Side-chain swaps in a nanobody against BamD

The target is outer membrane protein assembly factor BamD: MWGRAHQDQQLPKDERHSQEQRKRFLKRMAPLLYAGLVGLSLLLTTLAAPQGNVSRGPLLDPRSPELERAARHDLEVARFYIKRKKWKAAEGRLQAIVRDHPAFSRIAEVYFLLGEVYRHTGRRDLAIELYSRVIEEFPTHEFAEQARERLRSMGASPTKGGA

The starting nanobody, numbered sequentially like the target, is: QVQLQESGGGLVQAGGSLRLSCTTSGRTLPIFTMSWFRQAPGEEREFVGAINIIFDETDYADSVKGRFTISRDNAKNTFYLQMNSLKTEDTAVYYCAASRRVGYYDPEEYDYWGQGTQVTVSS

Modelled complex:
Amino acid sequence: MWGRAHQDQQLPKDERHSQEQRKRFLKRMAPLLYAGLVGLSLLLTTLAAPQGNVSRGPLLDPRSPELERAARHDLEVARFYIKRKKWKAAEGRLQAIVRDHPAFSRIAEVYFLLGEVYRHTGRRDLAIELYSRVIEEFPTHEFAEQARERLRSMGASPTKGGA
Amino acid sequence: QVQLQESGGGLVQAGGSLRLSCTTSGRTLPIFTMSWFRQAPGEEREFVGAINIIFDETDYADSVKGRFTISRDNAKNTFYLQMNSLKTEDTAVYYCAASRRVGYYDPEEYDYWGQGTQVTVSS
Repeated sequence: MWGRAHQDQQLPKDERHSQEQRKRFLKRMAPLLYAGLVGLSLLLTTLAAPQGNVSRGPLLDPRSPELERAARHDLEVARFYIKRKKWKAAEGRLQAIVRDHPAFSRIAEVYFLLGEVYRHTGRRDLAIELYSRVIEEFPTHEFAEQARERLRSMGASPTKGGA
Repeated sequence: QVQLQESGGGLVQAGGSLRLSCTTSGRTLPIFTMSWFRQAPGEEREFVGAINIIFDETDYADSVKGRFTISRDNAKNTFYLQMNSLKTEDTAVYYCAASRRVGYYDPEEYDYWGQGTQVTVSS
């Protein structure tokens, strides 16, 4: 019942714009819903004050075993593509993880590998941005050390907050 | 804190062009999305376009696709909205916004906002 109710929005003209904006909104929200300003997930559960039933969507657990398994699969595929130097294919998989699984337990590796893909495809500024992100958000992670080394080999420094 | 400062607004005839600028200062990390919004008198604030910084990917509202282009100059910490083929319905206050999240376009989720710059398109 619940899923059908969501699809049955055949309202007037407002409905046309609403449906289009909803589609774009959902497409862009997915990464943020999993992004882990932890508060997003906790906020939703708190704000939604458990109303019991009304067959609502699944709980907003950004690291459920299902989400972790899906993200891990995409990461393994991306790594396979990288090993084969299929940079565009790897890029698509890594970007999907950032969008759909921002709380993924191995997100630091995802950022680093996306930086590697950008470096190998001549997108120097994007690579520097991704390496900097790893360093800033995960400073003690092994991929942060690798990111620092990549920046040094490129003759670059991490991007930092202004001031 | 990140501070945003818009410039480039003004009065232009229909069919004309304007380029808006948004200069960021302070910390630029961890900003994932930079966006332009607009608000006409009596209307709700409406999404115009955005750039995802780590994908270098842009997206636009249907009403401006093909006419407006977002770009950036990292050396100047500046973010642009090039507006071509302007129409009277493009008249609004234009706001630059920045989010610490990827792919989020709801105005209420943006962390940082500029003060707005007026664009007026006369017929």

All structures and binding effects here are computed predictions, not experimental measurements.

The first mutant combines R27Q and T28A in the binder's CDR1 loop. R27 forms a salt bridge with target E136, while T28 grazes target K160, G161 and G162. When the pair is modeled, the complex is greatly destabilized, so the start remains the baseline. No reliable pose emerges. Losing the charge pair may be responsible, but neither swap is isolated.

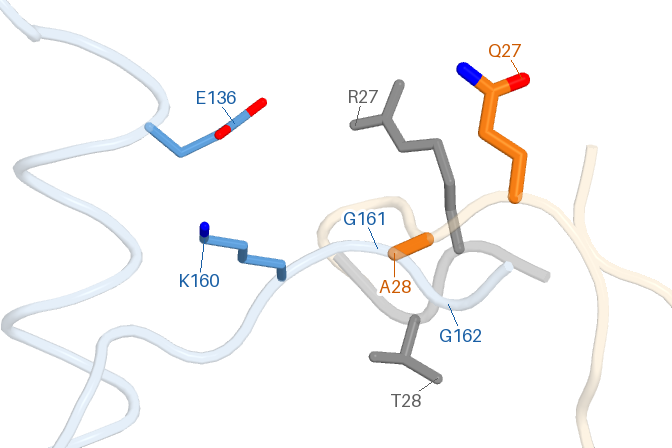
R27Q and T28A near target E136 and K160 to G162, with old side chains gray, new ones orange and target residues blue. The close-ups each come from a single predicted structure, whose polar contacts are dashed; a bond that most other predictions lack is treated as absent in the text.

Also in CDR1, P30R and F32Q replace a proline whose backbone hydrogen-bonds to target R133 and a phenylalanine resting against that arginine. This mutant is predicted to enhance affinity and becomes the baseline. In a shifted pose, R30 pairs with target E136 and lies against G161, Q32 makes only glancing contacts, and binder V102 meets target R99. The new salt bridge plausibly helps, though the swaps cannot be judged separately.

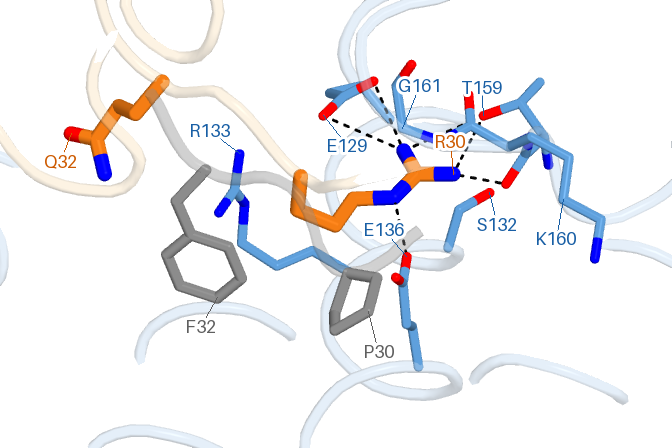
P30R and F32Q near target R133, E136 and G161.

I54S changes a CDR2 isoleucine that touches target L130 and makes a backbone hydrogen bond to target Y118. It seems to hurt predicted binding badly and is dropped. The model cannot place the binder with confidence, perhaps because serine is too small and polar to cover the leucine.

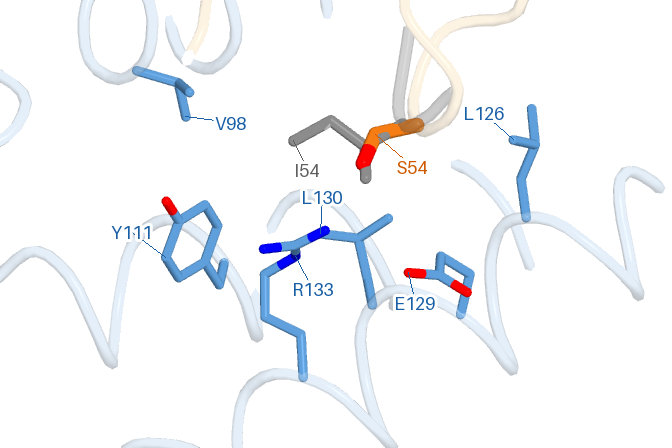
I54S near target L126, L130 and R133.

In CDR3, R101F replaces an arginine that only brushes target P102. When it is modeled, the complex is destabilized, so R101 stays. The pose shifts and the ring settles against P102, a contact that does not explain the loss.

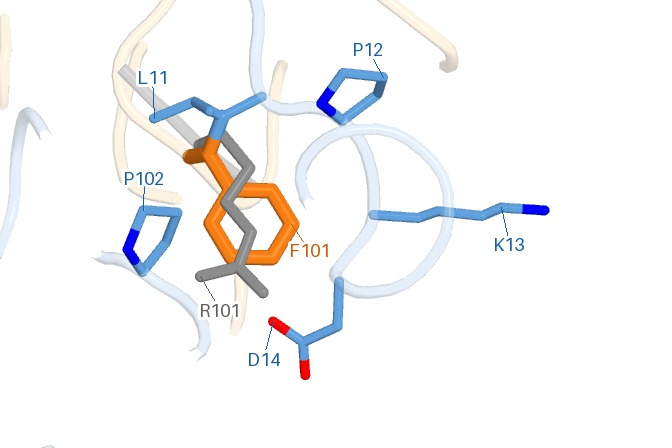
R101F near target P102 and L11 to D14.

E109D shortens a CDR3 side chain with no lasting target contact. The swap is predicted to be roughly affinity-neutral and is not kept. Although the pose shifts, aspartate preserves the charge and likewise finds no steady partner.

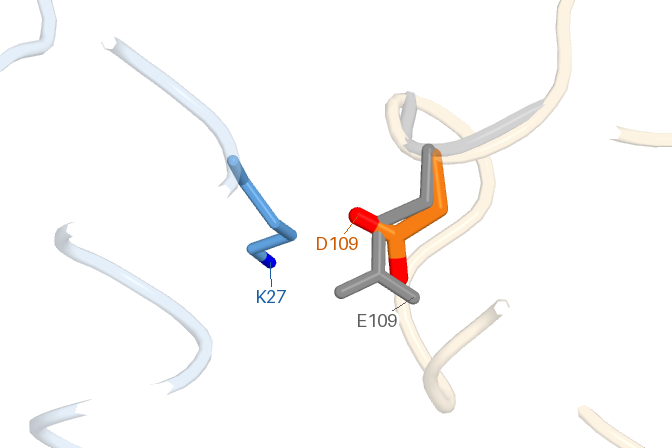
E109D near target K27.

I54F puts a ring in place of the binder isoleucine lying against target L130. It seems to hurt modeled binding, and the baseline stands. F54 keeps the backbone bond to target Y118 and touches Y111, L130 and R133 as the pose shifts. Touching more residues need not mean fitting better, and isoleucine's branched shape may suit this spot more closely.

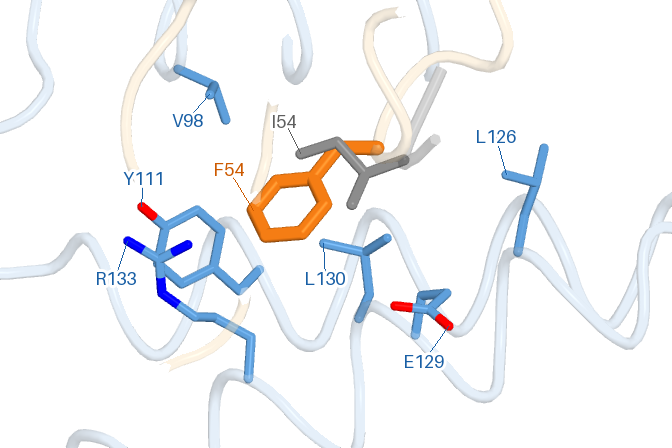
I54F near target Y111, L130 and R133.

E57Y replaces the CDR2 glutamate that forms a salt bridge with target R99. The modeled complex is strongly destabilized, so E57 is retained. Tyrosine finds no steady contact, and the binder shifts, bringing its L29 against target K160. The lost charge pairing is a likely contributor.

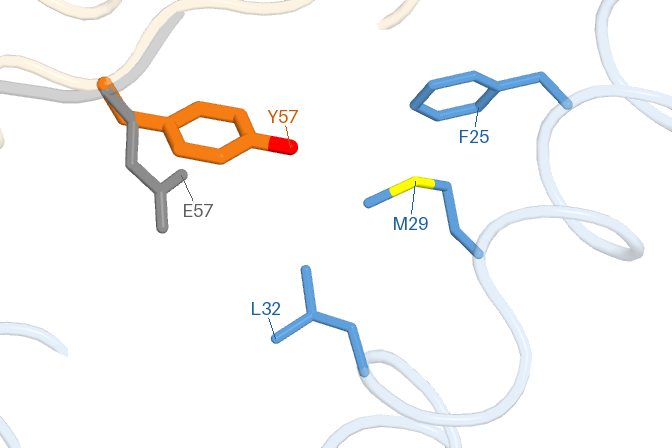
E57Y near target F25, M29 and L32.

F55W enlarges the CDR2 ring that sits on the target helix bearing Q95, V98 and R99. The mutant is predicted to reduce affinity sharply and is set aside. Tryptophan keeps Q95 and V98 but loses R99, while binder L29 meets target K160 in a shifted pose. The larger ring probably cannot sit as phenylalanine does.

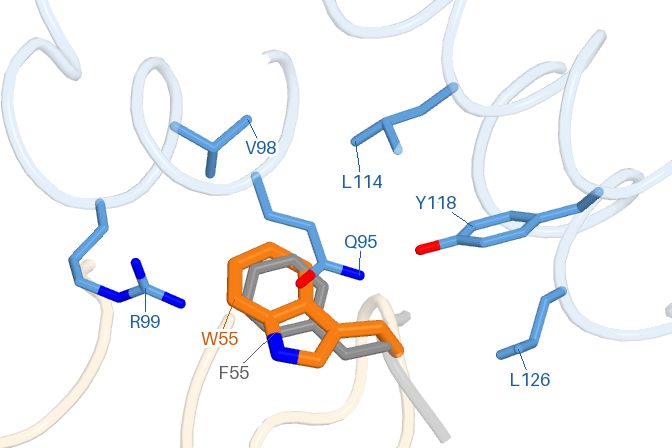
F55W near target Q95, V98 and R99.

Y104G removes a CDR3 ring that has no steady contact with BamD. It seems to help predicted binding and joins the baseline. The pose shifts, but glycine has no steady partner either, so contacts do not explain the gain. A change in loop flexibility is one possibility.

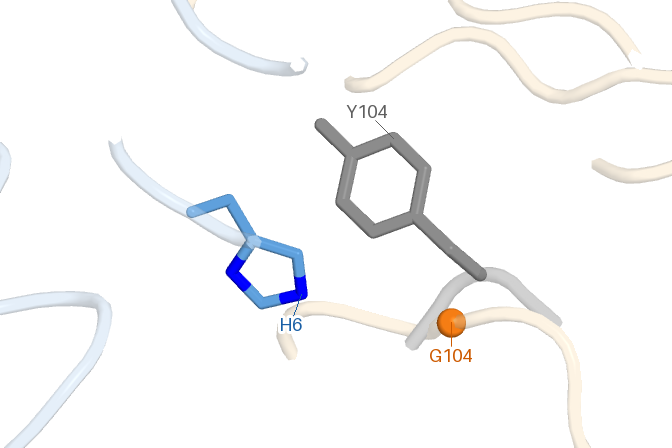
Y104G near target H6.

I51L alters a CDR2 residue that also lacks a lasting target contact. When it is modeled, the complex is stabilized, and the swap is carried forward. Leucine gains no direct partner, although the pose shifts. The effect may be indirect, through the way the loop is supported.

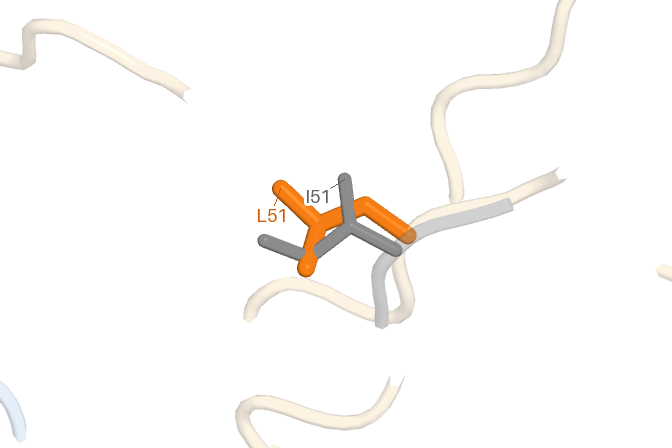
I51L, with no target residue close enough to draw.

Q32A and I54G come together. In this baseline, binder Q32 hydrogen-bonds to target Y111, while I54 rests on target L130 and R133 and bonds through its backbone to Y118. The pair is predicted to reduce affinity greatly and is dropped. No dependable pose is found. Stripping away I54's nonpolar bulk may hurt as it appears to in I54S, but Q32A could contribute too.

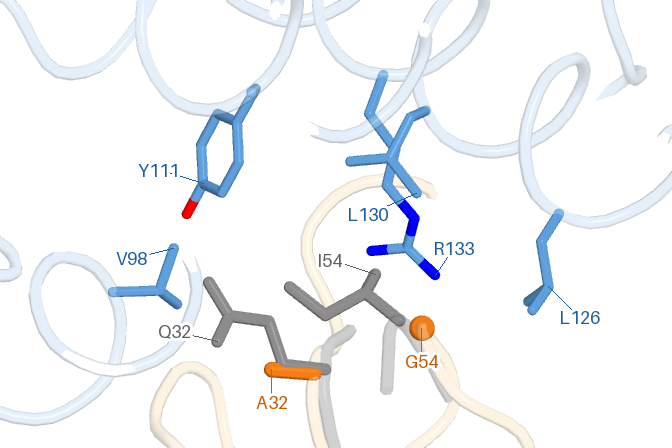
Q32A and I54G near target Y111, L130 and R133.

Next Q32A is paired with F55L, changing both the binder's link to target Y111 and its ring against target Q95, V98, R99 and L114. This seems to hurt predicted binding severely, and neither swap is kept. The binder adopts a different pose, with A32 just grazing target R133. L55 still touches Q95, V98 and R99 and adds a backbone bond to Q95, but misses L114. Losing either the Y111 bond or the ring's reach could matter.

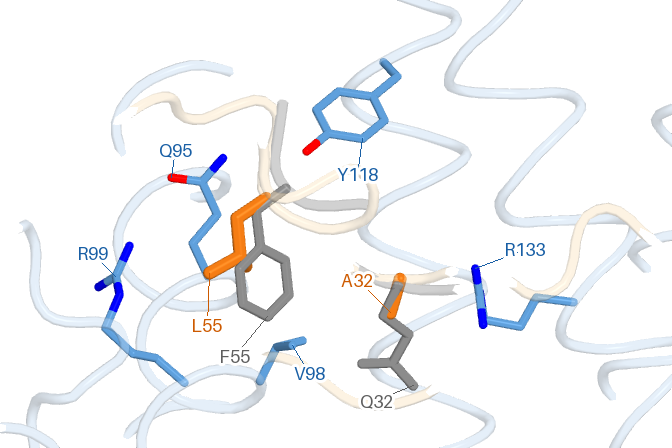
Q32A and F55L near target Q95, V98, R99 and R133.

V102E puts a charge where a CDR3 valine leans on target V98 and R99. When it is modeled, the complex is greatly destabilized, so valine stays. Glutamate makes a salt bridge with R99 but loses V98. The shifted pose also separates binder L29 from target S132 and breaks binder Q32's bond to target Y111. A new charge pair apparently cannot repay the lost nonpolar fit and the disruption elsewhere.

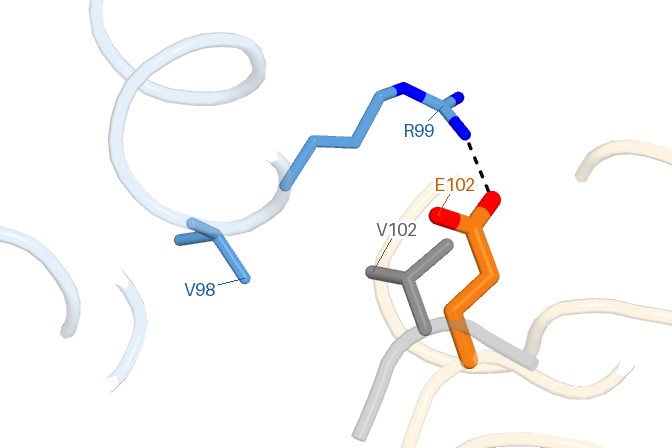
V102E near target V98 and R99.

T28L changes a CDR1 residue joined to target G161 by a hydrogen bond between their backbones. The swap is predicted to reduce affinity and is not kept. That bond survives, but the pose shifts, and neighboring binder L29 loses its packing against target S132 and T159 and its backbone bond to R133. The cost seems to arise next door to the swap.

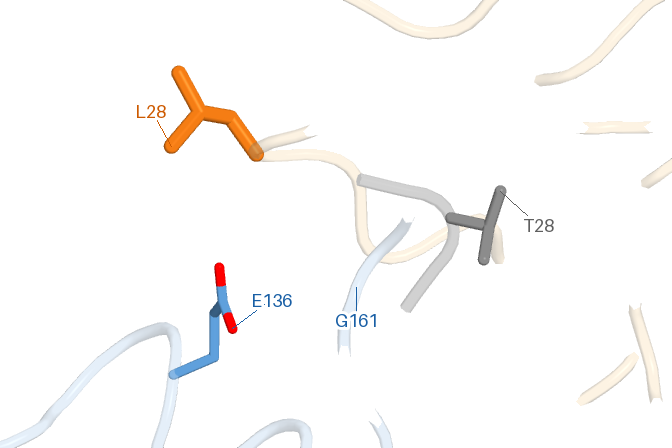
T28L near target E136 and G161.

R101Y replaces the CDR3 arginine, which now rests against target P102. It seems to matter little for predicted binding, and the baseline stands. Tyrosine keeps that contact, but in the shifted pose binder Q32 loses its bond to target Y111, and binder F55 and E57 lose their packing and salt bridge with target R99. The contacts do not explain why this costs so little, and they caution against treating any one of these interactions as indispensable.

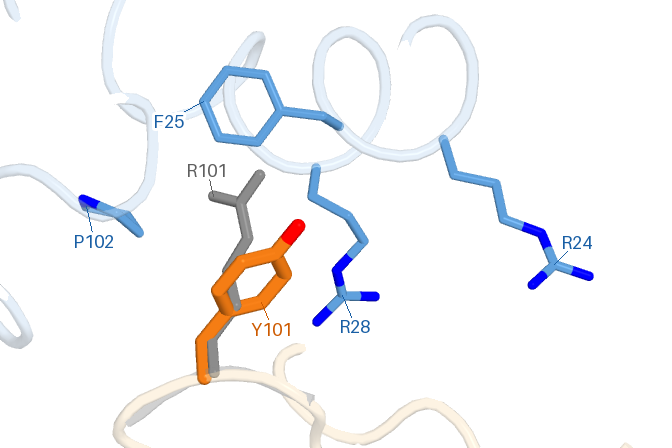
R101Y near target R24, F25, R28 and P102.

L29S and F55Q make two nonpolar binder residues polar. L29 lies against target S132, R133, E136 and T159, with a backbone bond to R133, and F55 covers target Q95, V98, R99 and L114. The modeled complex is severely destabilized, and both swaps are dropped. No trustworthy pose remains, probably because nonpolar packing is lost, though each swap's share is unknown.

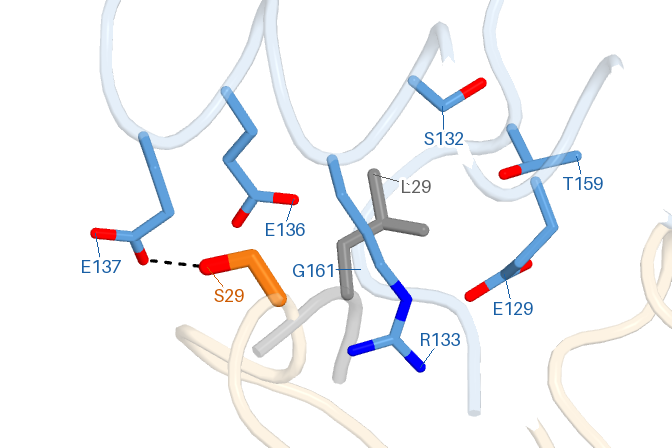
L29S near target S132, R133, E136 and T159.

The best design carries P30R, F32Q, I51L and Y104G, and is predicted to bind far better than the start, with a confidently modeled interface: QVQLQESGGGLVQAGGSLRLSCTTSGRTLRIQTMSWFRQAPGEEREFVGALNIIFDETDYADSVKGRFTISRDNAKNTFYLQMNSLKTEDTAVYYCAASRRVGGYDPEEYDYWGQGTQVTVSS

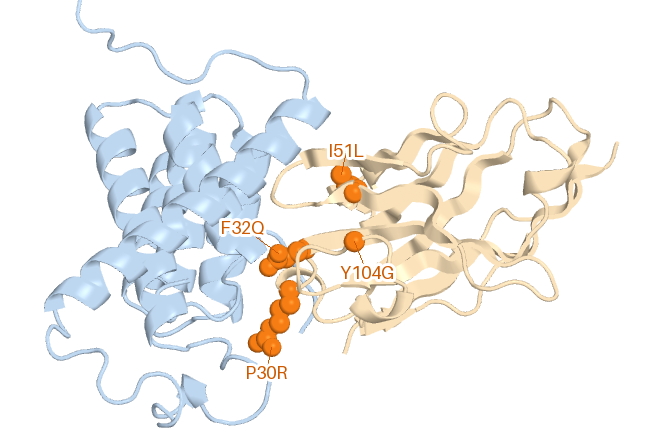
The final complex, with BamD pale blue, the binder pale orange and side chains that differ from the start as orange spheres.

The predictions favor a binder that lays well-fitted nonpolar side chains against BamD's helices. Binder position 54 does best with isoleucine against target L130 and R133: phenylalanine is worse and serine far worse. Position 55 favors phenylalanine over tryptophan against target Q95, V98, R99 and L114, and position 102 favors valine over glutamate beside target V98. Binder L29 also packs broadly, although it is only changed as part of a pair.

Around this packing, the models favor binder E57 opposite target R99, threonine over leucine at binder position 28, and the combination of R30 and Q32, which end up meeting target E137 and Y111, respectively. Binder L51 and G104 help without steady target contacts, and position 101 accepts arginine or tyrosine, while phenylalanine fares worse on an earlier baseline. The predictions argue against shrinking the central nonpolar residues, making them polar or enlarging them, and against trading a snug nonpolar contact for a salt bridge.